# Fitting a minibinder to a Jatrophihabitans polyketide cyclase family protein

A single phenylalanine is the only aromatic residue at this binding site, which spans strands, loops and a helical stretch of the target, a polyketide cyclase/dehydrase and lipid transport protein from Jatrophihabitans.

Target sequence: MVHLHHDGIAEAPVAVAFAYIDDPAHVPTWMFGVERFEVRDPATPRGLGAVFDATFHVKPVKLASRVEITQWEQDRLIALTSIKGFSNSSVWRFEPDGPDRTKISVEFSYDLPGGIAGKALGRAVEPVVAMSVRHSDAALRKHIAEHHRAQRG

Starting minibinder, 86 residues: SEKEKEEKKENKKEFKKFLKENPKDTKKFEKLYEKLEKKDDEDSEEAKKDVKEFLKFLKKLSPETVLTLAIYILMKNNPDALNFDD

Folding the sequences together gives this model.
């Protein structure tokens, strides 16, 4: 199990930042490598128990994962856990940093097989994945800020 | 579904291409990985030496190559990680 943690500040109120991340249509625009993030059951498109089919493009190949929202708290928390395909999970936390700024924290986890070999490979992969997480965070913060400004216009 | 079958076929093609373009690195990766995979005691002197050798080798590779090799291992151990049916 490889674990990564990242914090960043978005220039938007917590309700705006949360709504942006909570909207599955935005996910491919900011989450590194994600080409598709589709609602599986239109009757439950968001919130606790919502299920999505995701495709991650990690050159030169694609990974597939089905993820479920396992925790959902308005303006505070979204947790996703894979239920099929590539094994991964994430927890997104939102904390106001004043009225117009939000601290967004993410914990991302995934599995590599192979016991001792898998642990060693995970150590080597971790810096690369961490860089991708930082890149995604920068894109996310930019998109949230732009979205917020467009709403105020 | 037809789209899932097409993606699985494309993944196999891309791995074959990667292996062709990186034969020495792939061969060494598999050798070192299998050597570690056989070990049960990570605290042994031999296991620690083999981990160190593996990590030293991986540090010489590009980030993209390391990620591709990791996904290669995922595919071999769990083909559903690349594609799955309902």
């Amino acid at each position: 199990m490889v674990h990564l943690h990242h914090d960043g500040i978005a220039e938007a109120p917590v309700a705006v930042a949360f709504a942006y991340i909570d909207d599955p249509a935005h996910v491919p625009t900011w989450m590194f490598g994600v080409e598709r993030f589709e609602v599986r059951d239109p009757a439950t498109p968001r919130g606790l128990g919502a299920v999505f089919d995701a495709t991650f493009h990690v050159k030169p190949v694609k990974l597939a994962s089905r993820v479920e929202i396992t925790q959902w708290e308005q303006d505070r928390l979204i947790a996703l856990t894979s239920i099929k395909g590539f094994s991964n999970s994430s927890v997104w936390r939102f904390e106001p940093d004043g009225p117009d700024r939000t601290k967004i924290s993410v914990e991302f986890s995934y599995d590599l097989p192979g016991g001792i070999a898998g642990k060693a490979l995970g150590r080597a992969v971790e810096p690369v994945v961490a860089m991708s997480v930082r890149h995604s965070d920068a894109a996310l913060r930019k998109h949230i800020a732009e979205h917020h400004r467009a709403q105020r216009g | 579904s037809e789209k899932e079958k097409e993606e699985k076929k494309e993944n196999k093609k891309e791995f074959k291409k990667f292996l062709k373009e990186n034969p020495k690195d792939t061969k060494k990766f598999e050798k070192l990985y299998e050597k570690l995979e056989k070990k049960d005691d990570e605290d042994s002197e031999e296991a620690k030496k083999d981990v160190k050798e593996f990590l030293k080798f991986l540090k010489k590779l590009s980030p993209e190559t390391v990620l591709t090799l990791a996904i290669y291992i995922l595919m071999k151990n769990n083909p559903d990680a690349l594609n799955f049916d309902d």

All structures and outcomes here are computed, and none has been tested experimentally. Each design mutates the baseline, the best binder so far, and replaces it only if predicted to be better.

## 1. Tyr33→Asp

Would Tyr33→Asp make the complex more or less stable? Less stable, by prediction. In binder helix 2, Tyr33 rests on target Ala117 and hydrogen-bonds to the backbone of target Pro113. Aspartate loses the bond and hardly reaches Ala117, so a short, charged side chain probably suits this nonpolar surface poorly.

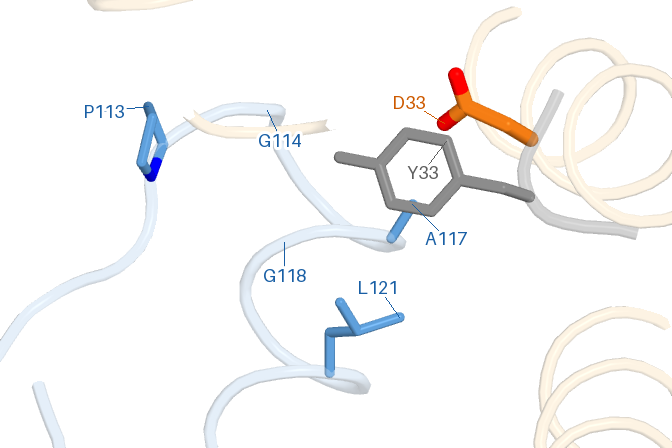
Tyr33→Asp (old side chain gray, new orange) beside target Pro113, Ala117 and Leu121 (blue). These views use one predicted model apiece and draw its polar contacts as dashes; a bond that most other predictions lack is treated as absent in the text.

## 2. Glu37→His

What's the binding verdict on Glu37→His? Indifferent: no real change is predicted. Glutamate in helix 2 only grazes target Gly114 and Ala117. Histidine settles against Gly114, but losses elsewhere, including binder Leu74's contact with target Phe86, may offset that.

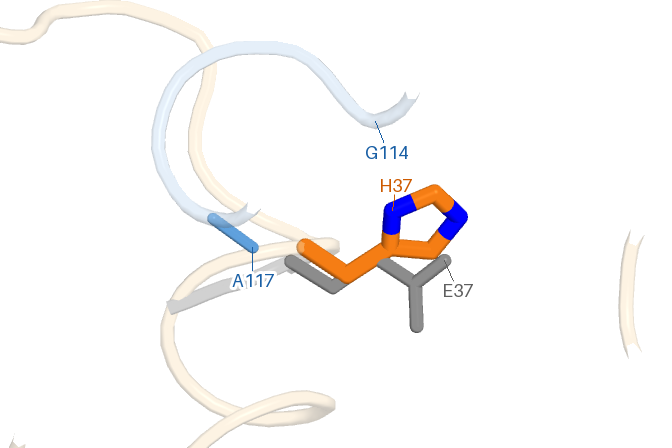
Glu37→His near target Gly114 and Ala117.

## 3. Ile71→Tyr

Would Ile71→Tyr hurt the binder's grip? Yes, it is expected to weaken binding. Isoleucine in helix 4 nestles among target Val58, Val61 and Leu63, whereas tyrosine keeps only Val61. The long, polar-tipped ring seems the wrong shape for this aliphatic patch.

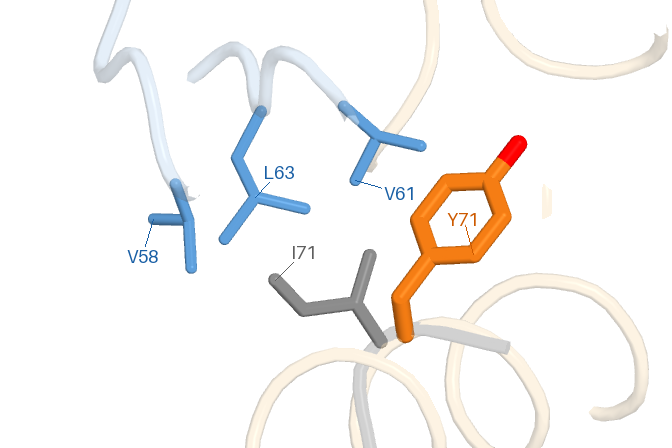
Ile71→Tyr with target Val58, Val61 and Leu63.

## 4. Asp40→Val

With Asp40→Val, is the complex more or less stable? About equally stable, as modelled. Either side chain at this loop position merely brushes target Ile116, so valine apparently has little to bury itself against.

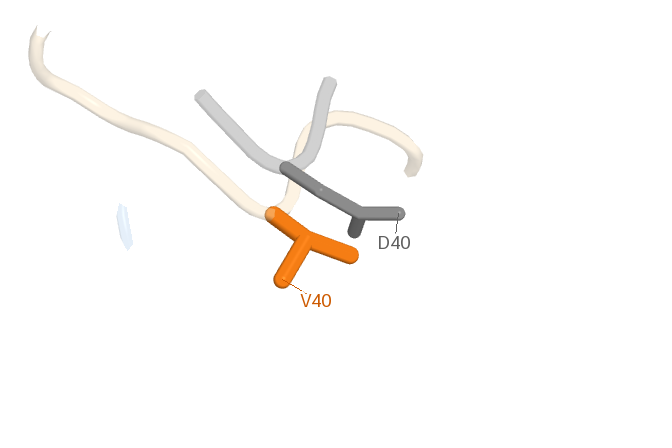
Asp40→Val, with no target residue close enough to draw.

## 5. Asn77→Phe/Leu82→Met

What's the verdict on Asn77→Phe/Leu82→Met? Indifferent: predicted binding hardly moves. Phenylalanine lies against target Pro113, as asparagine does. Methionine keeps leucine's contact with target Leu63 and adds Val61, while binder Pro63 and Leu67 lose target Val128, perhaps cancelling the gain.

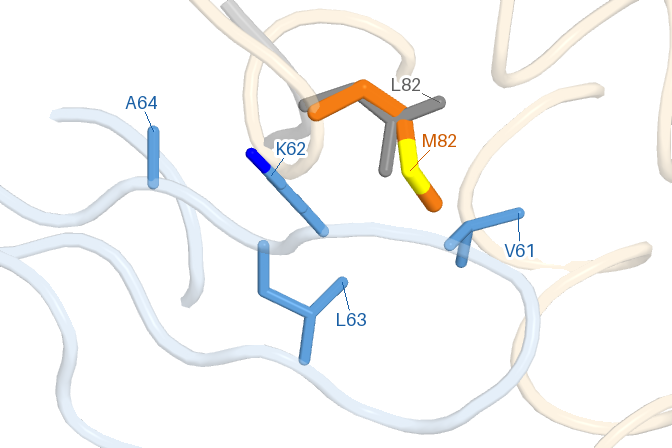
Leu82→Met beside target Val61 and Leu63.

## 6. Asp41→Ile

Would Asp41→Ile loosen the binder's hold? No, binding is predicted to hold steady. Isoleucine, like aspartate, only skims target Ile116. This part of the binder loop seems too distant for added hydrophobicity to matter.

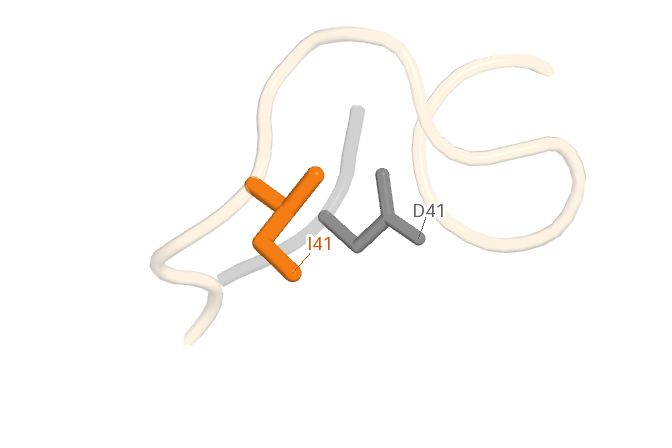
Asp41→Ile, with no target residue near enough to show.

## 7. Leu36→Phe

If Leu36→Phe goes in, is the complex more or less stable? Less stable, as computed. The ring keeps leucine's contact with target Ala117 and adds Ile116, but binder Tyr33 loses its hydrogen bond to target Pro113, and binder Ile73 leaves that proline too. The extra bulk may displace its neighbors.

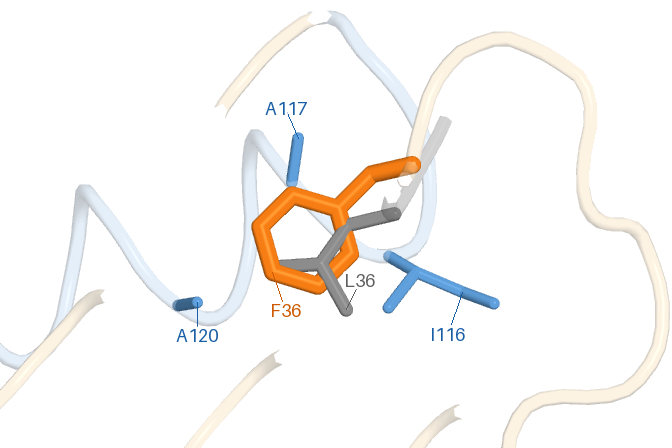
Leu36→Phe with target Ile116, Ala117 and Ala120.

## 8. Tyr33→Thr/Leu67→Phe

How does binding fare with Tyr33→Thr/Leu67→Phe? Unfavorably: it is predicted to weaken. Threonine still meets target Ala117 but lacks the bond to Pro113. Phenylalanine adds target Val125 to leucine's partners, Val58 and Val128. Losing the ring at binder position 33 is a plausible cause, though either mutation could be responsible.

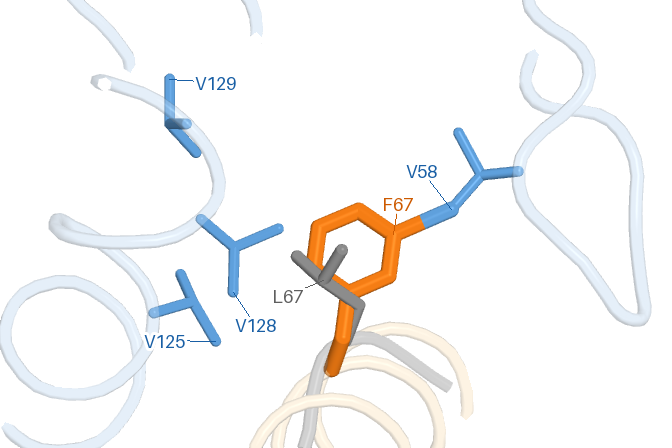
Leu67→Phe among target Val58, Val125, Val128 and Val129.

## 9. Tyr33→Phe/Leu74→Met

Would Tyr33→Phe/Leu74→Met hurt the grip? No, modelled binding stays level. Phenylalanine gives up the bond to target Pro113 but covers Ala117 and Leu121. Methionine in helix 4 meets target Phe86 and Leu112, just as leucine does. The starting binder remains the baseline.

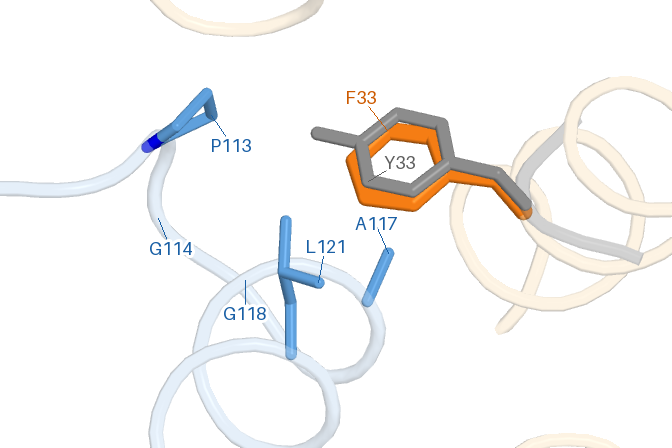
Tyr33→Phe near target Pro113, Ala117 and Leu121.

## 10. Leu74→Met

Does Leu74→Met alone leave the complex more or less stable? More stable, by prediction, and this becomes the baseline. Methionine retains target Phe86 and Leu112 and also reaches Pro113, probably because its flexible, unbranched chain follows the surface. Binder Tyr33 loses its bond to Pro113 but joins binder Ile73 on target Leu121. The comparison with design 9 suggests that Tyr33→Phe masks this benefit there.

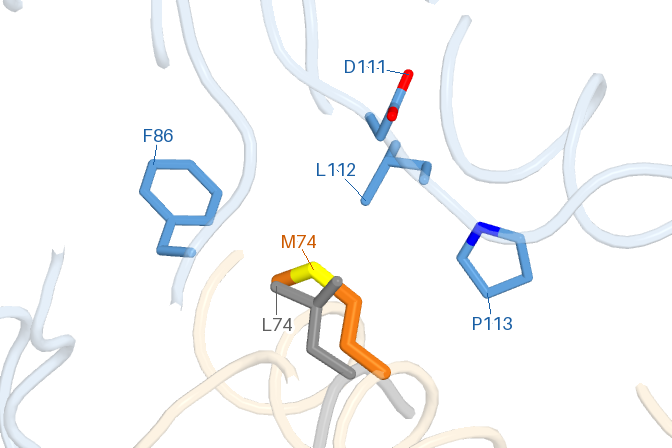
Leu74→Met with target Phe86, Leu112 and Pro113.

## 11. Phe29→Leu/Asp86→Ser

What's the binding verdict on Phe29→Leu/Asp86→Ser? Unfavorable: weaker binding is expected. The binder's terminal Asp86 forms salt bridges with target Arg40 and Arg66, which neutral serine cannot replace. Leucine also loses phenylalanine's faint contact with target Leu121. The lost charge pairing looks the likelier cause, but neither mutation is tested alone.

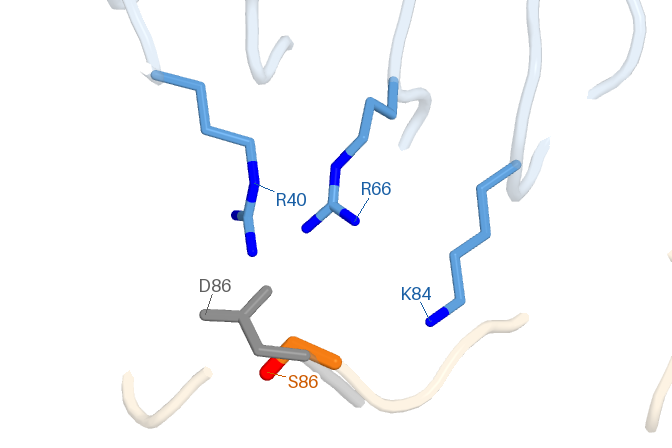
Asp86→Ser near target Arg40, Arg66 and Lys84.

## 12. Leu82→Val

Would Leu82→Val weaken the binder's hold? No, it is predicted to improve it, and it joins Met74 in the baseline. Both side chains touch target Leu63, and the backbone hydrogen bond to target Ala64 persists, so local contacts do not explain the gain. Farther off, binder Lys3 and Glu4 gain salt bridges to target Glu38 and Arg66, respectively.

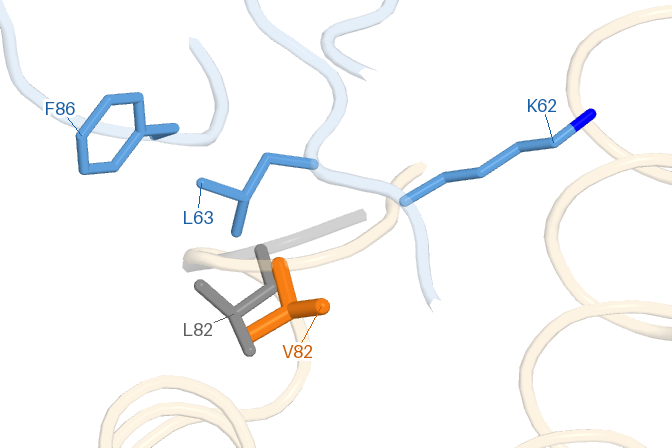
Leu82→Val beside target Lys62, Leu63 and Phe86.

## 13. Glu42→Pro/Val51→Asp

Is the complex more or less stable with Glu42→Pro/Val51→Asp? About equally stable, as computed. Proline stays against target Ile116 but forfeits the salt bridge to target Lys119. In helix 3, aspartate trades valine's contact with target Ala120 for a bridge to target Arg123. One ion pair may simply compensate for the other.

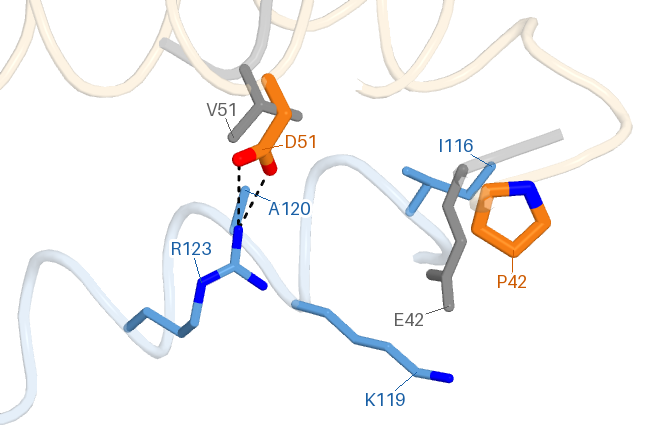
Glu42→Pro/Val51→Asp with target Ile116, Lys119, Ala120 and Arg123.

## 14. Tyr33→Phe

What's the verdict on Tyr33→Phe by itself? Indifferent: no real change in predicted binding. In this baseline, tyrosine lies on target Ala117 and Leu121, while phenylalanine lies on Gly114 and Ala117. Set beside the aspartate result, this suggests that the ring matters more than its hydroxyl.

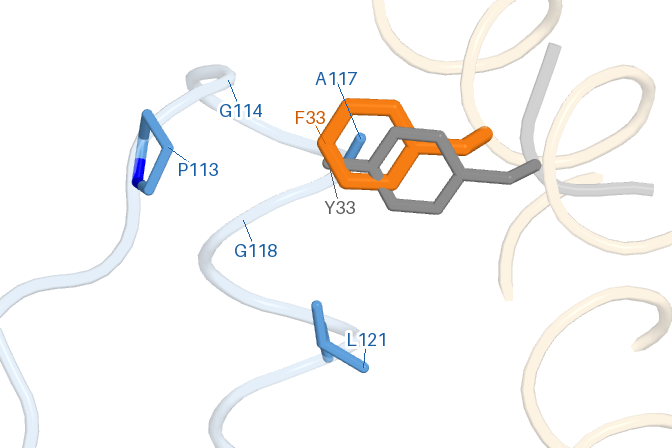
Tyr33→Phe beside target Gly114, Ala117 and Leu121.

## 15. Leu67→Lys

Would Leu67→Lys hurt the grip? Yes, predicted binding is far weaker. Leucine in helix 4 sits among target Val58, Val125 and Val128. Lysine keeps only Val58 and hydrogen-bonds to the backbone of target Lys59, probably poor compensation for lost packing and a charge amid valines. Binder Lys3 and Glu4 also lose their salt bridges.

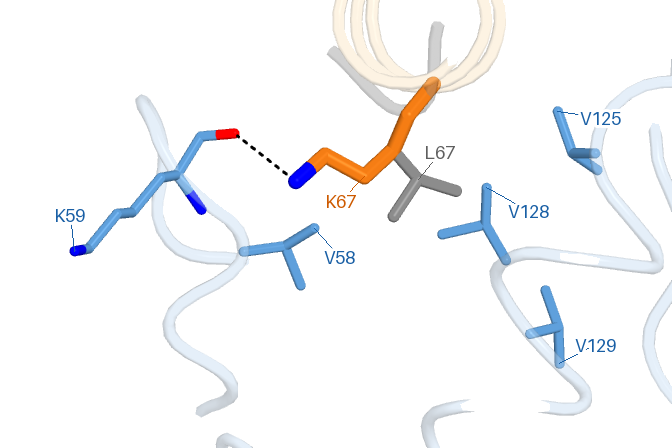
Leu67→Lys with target Val58, Lys59, Val125 and Val128.

## 16. Asn83→Val

Would Asn83→Val make the complex more or less stable? Far less stable, as modelled. Asparagine only grazes target Lys62 and Ala64, and valine grazes Ala64, so direct contacts do not account for the drop. Asparagine tolerates backbone shapes that valine resists, which might matter for positioning the binder's tail.

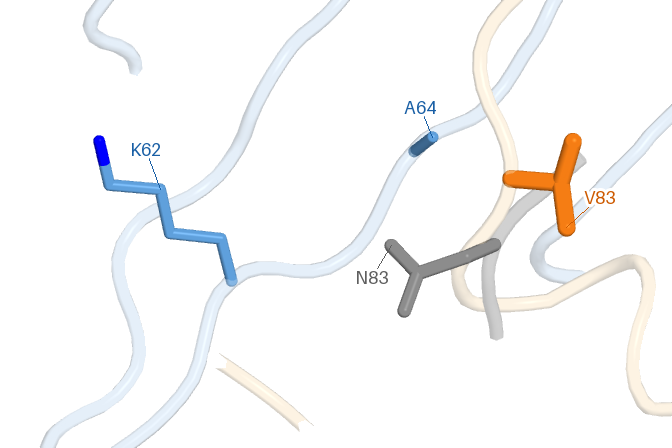
Asn83→Val near target Lys62 and Ala64.

## 17. Glu37→Lys/Phe84→Tyr

How does binding fare with Glu37→Lys/Phe84→Tyr? Favorably: it is predicted to strengthen, and both mutations enter the baseline. Tyrosine keeps phenylalanine's seat on target Ala64, Ser65, Arg66, Lys84 and Gly85, adding a hydrogen bond to the Arg66 backbone. Lysine meets target Gly114, where glutamate only brushes Ala117, and binder Tyr33 gains bonds to the backbone of target Pro113 and Gly114. Either mutation, or both, could supply the benefit.

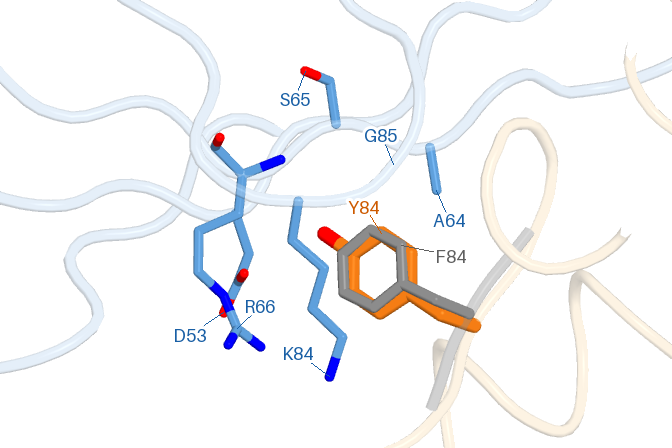
Phe84→Tyr with target Ala64, Ser65, Arg66, Lys84 and Gly85.

## 18. Glu7→Tyr/Ile71→Leu

Would Glu7→Tyr/Ile71→Leu loosen the binder's hold? Yes, a large loss of binding is predicted. In helix 1, tyrosine preserves contacts with target Thr55 and Lys62 and removes a like-charge pairing with target Glu35, but loses the salt bridge to target Arg36. Leucine keeps isoleucine's partners, target Val58, Val61 and Leu63. Disrupted charge pairing is plausible, though a poorer leucine fit cannot be excluded.

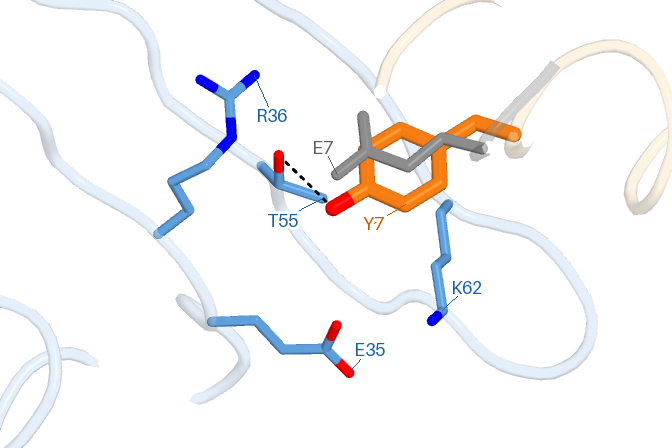
Glu7→Tyr beside target Glu35, Arg36, Thr55 and Lys62.

## The resulting binder and the target's preferences

The best is design 17, carrying Glu37→Lys/Leu74→Met/Leu82→Val/Phe84→Tyr. It is predicted to be far better than the starting binder, and its interface is modelled with confidence.

Final sequence: SEKEKEEKKENKKEFKKFLKENPKDTKKFEKLYEKLKKKDDEDSEEAKKDVKEFLKFLKKLSPETVLTLAIYIMMKNNPDAVNYDD

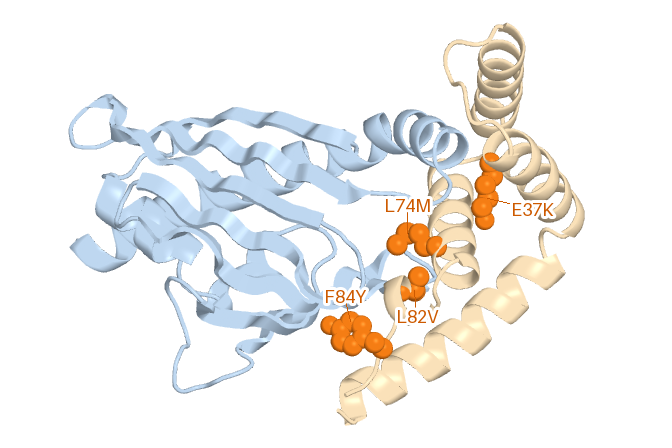
The final complex, with the target pale blue, the binder pale orange and side chains that differ from the start as orange spheres.

The predictions favor a nonpolar face on binder helix 4: Leu67 among the target's valines, Ile71 on its aliphatic strand patch, and Met74 against target Phe86, Leu112 and Pro113. In helix 2, they favor an aromatic ring at position 33 and leucine at 36, both over target Ala117.

In the binder's tail, they favor compact Val82, retained Asn83, and Tyr84, which is tested only together with Lys37. Acidic side chains at binder positions 7 and 86, facing target arginines, appear worth keeping, although that evidence also comes from paired mutations.

The predictions argue against lysine at binder position 67, valine at 83, aspartate at 33, and bulky rings at 36 or 71. Hydrophobic side chains at 40 or 41, which scarcely reach the target, bring no predicted gain.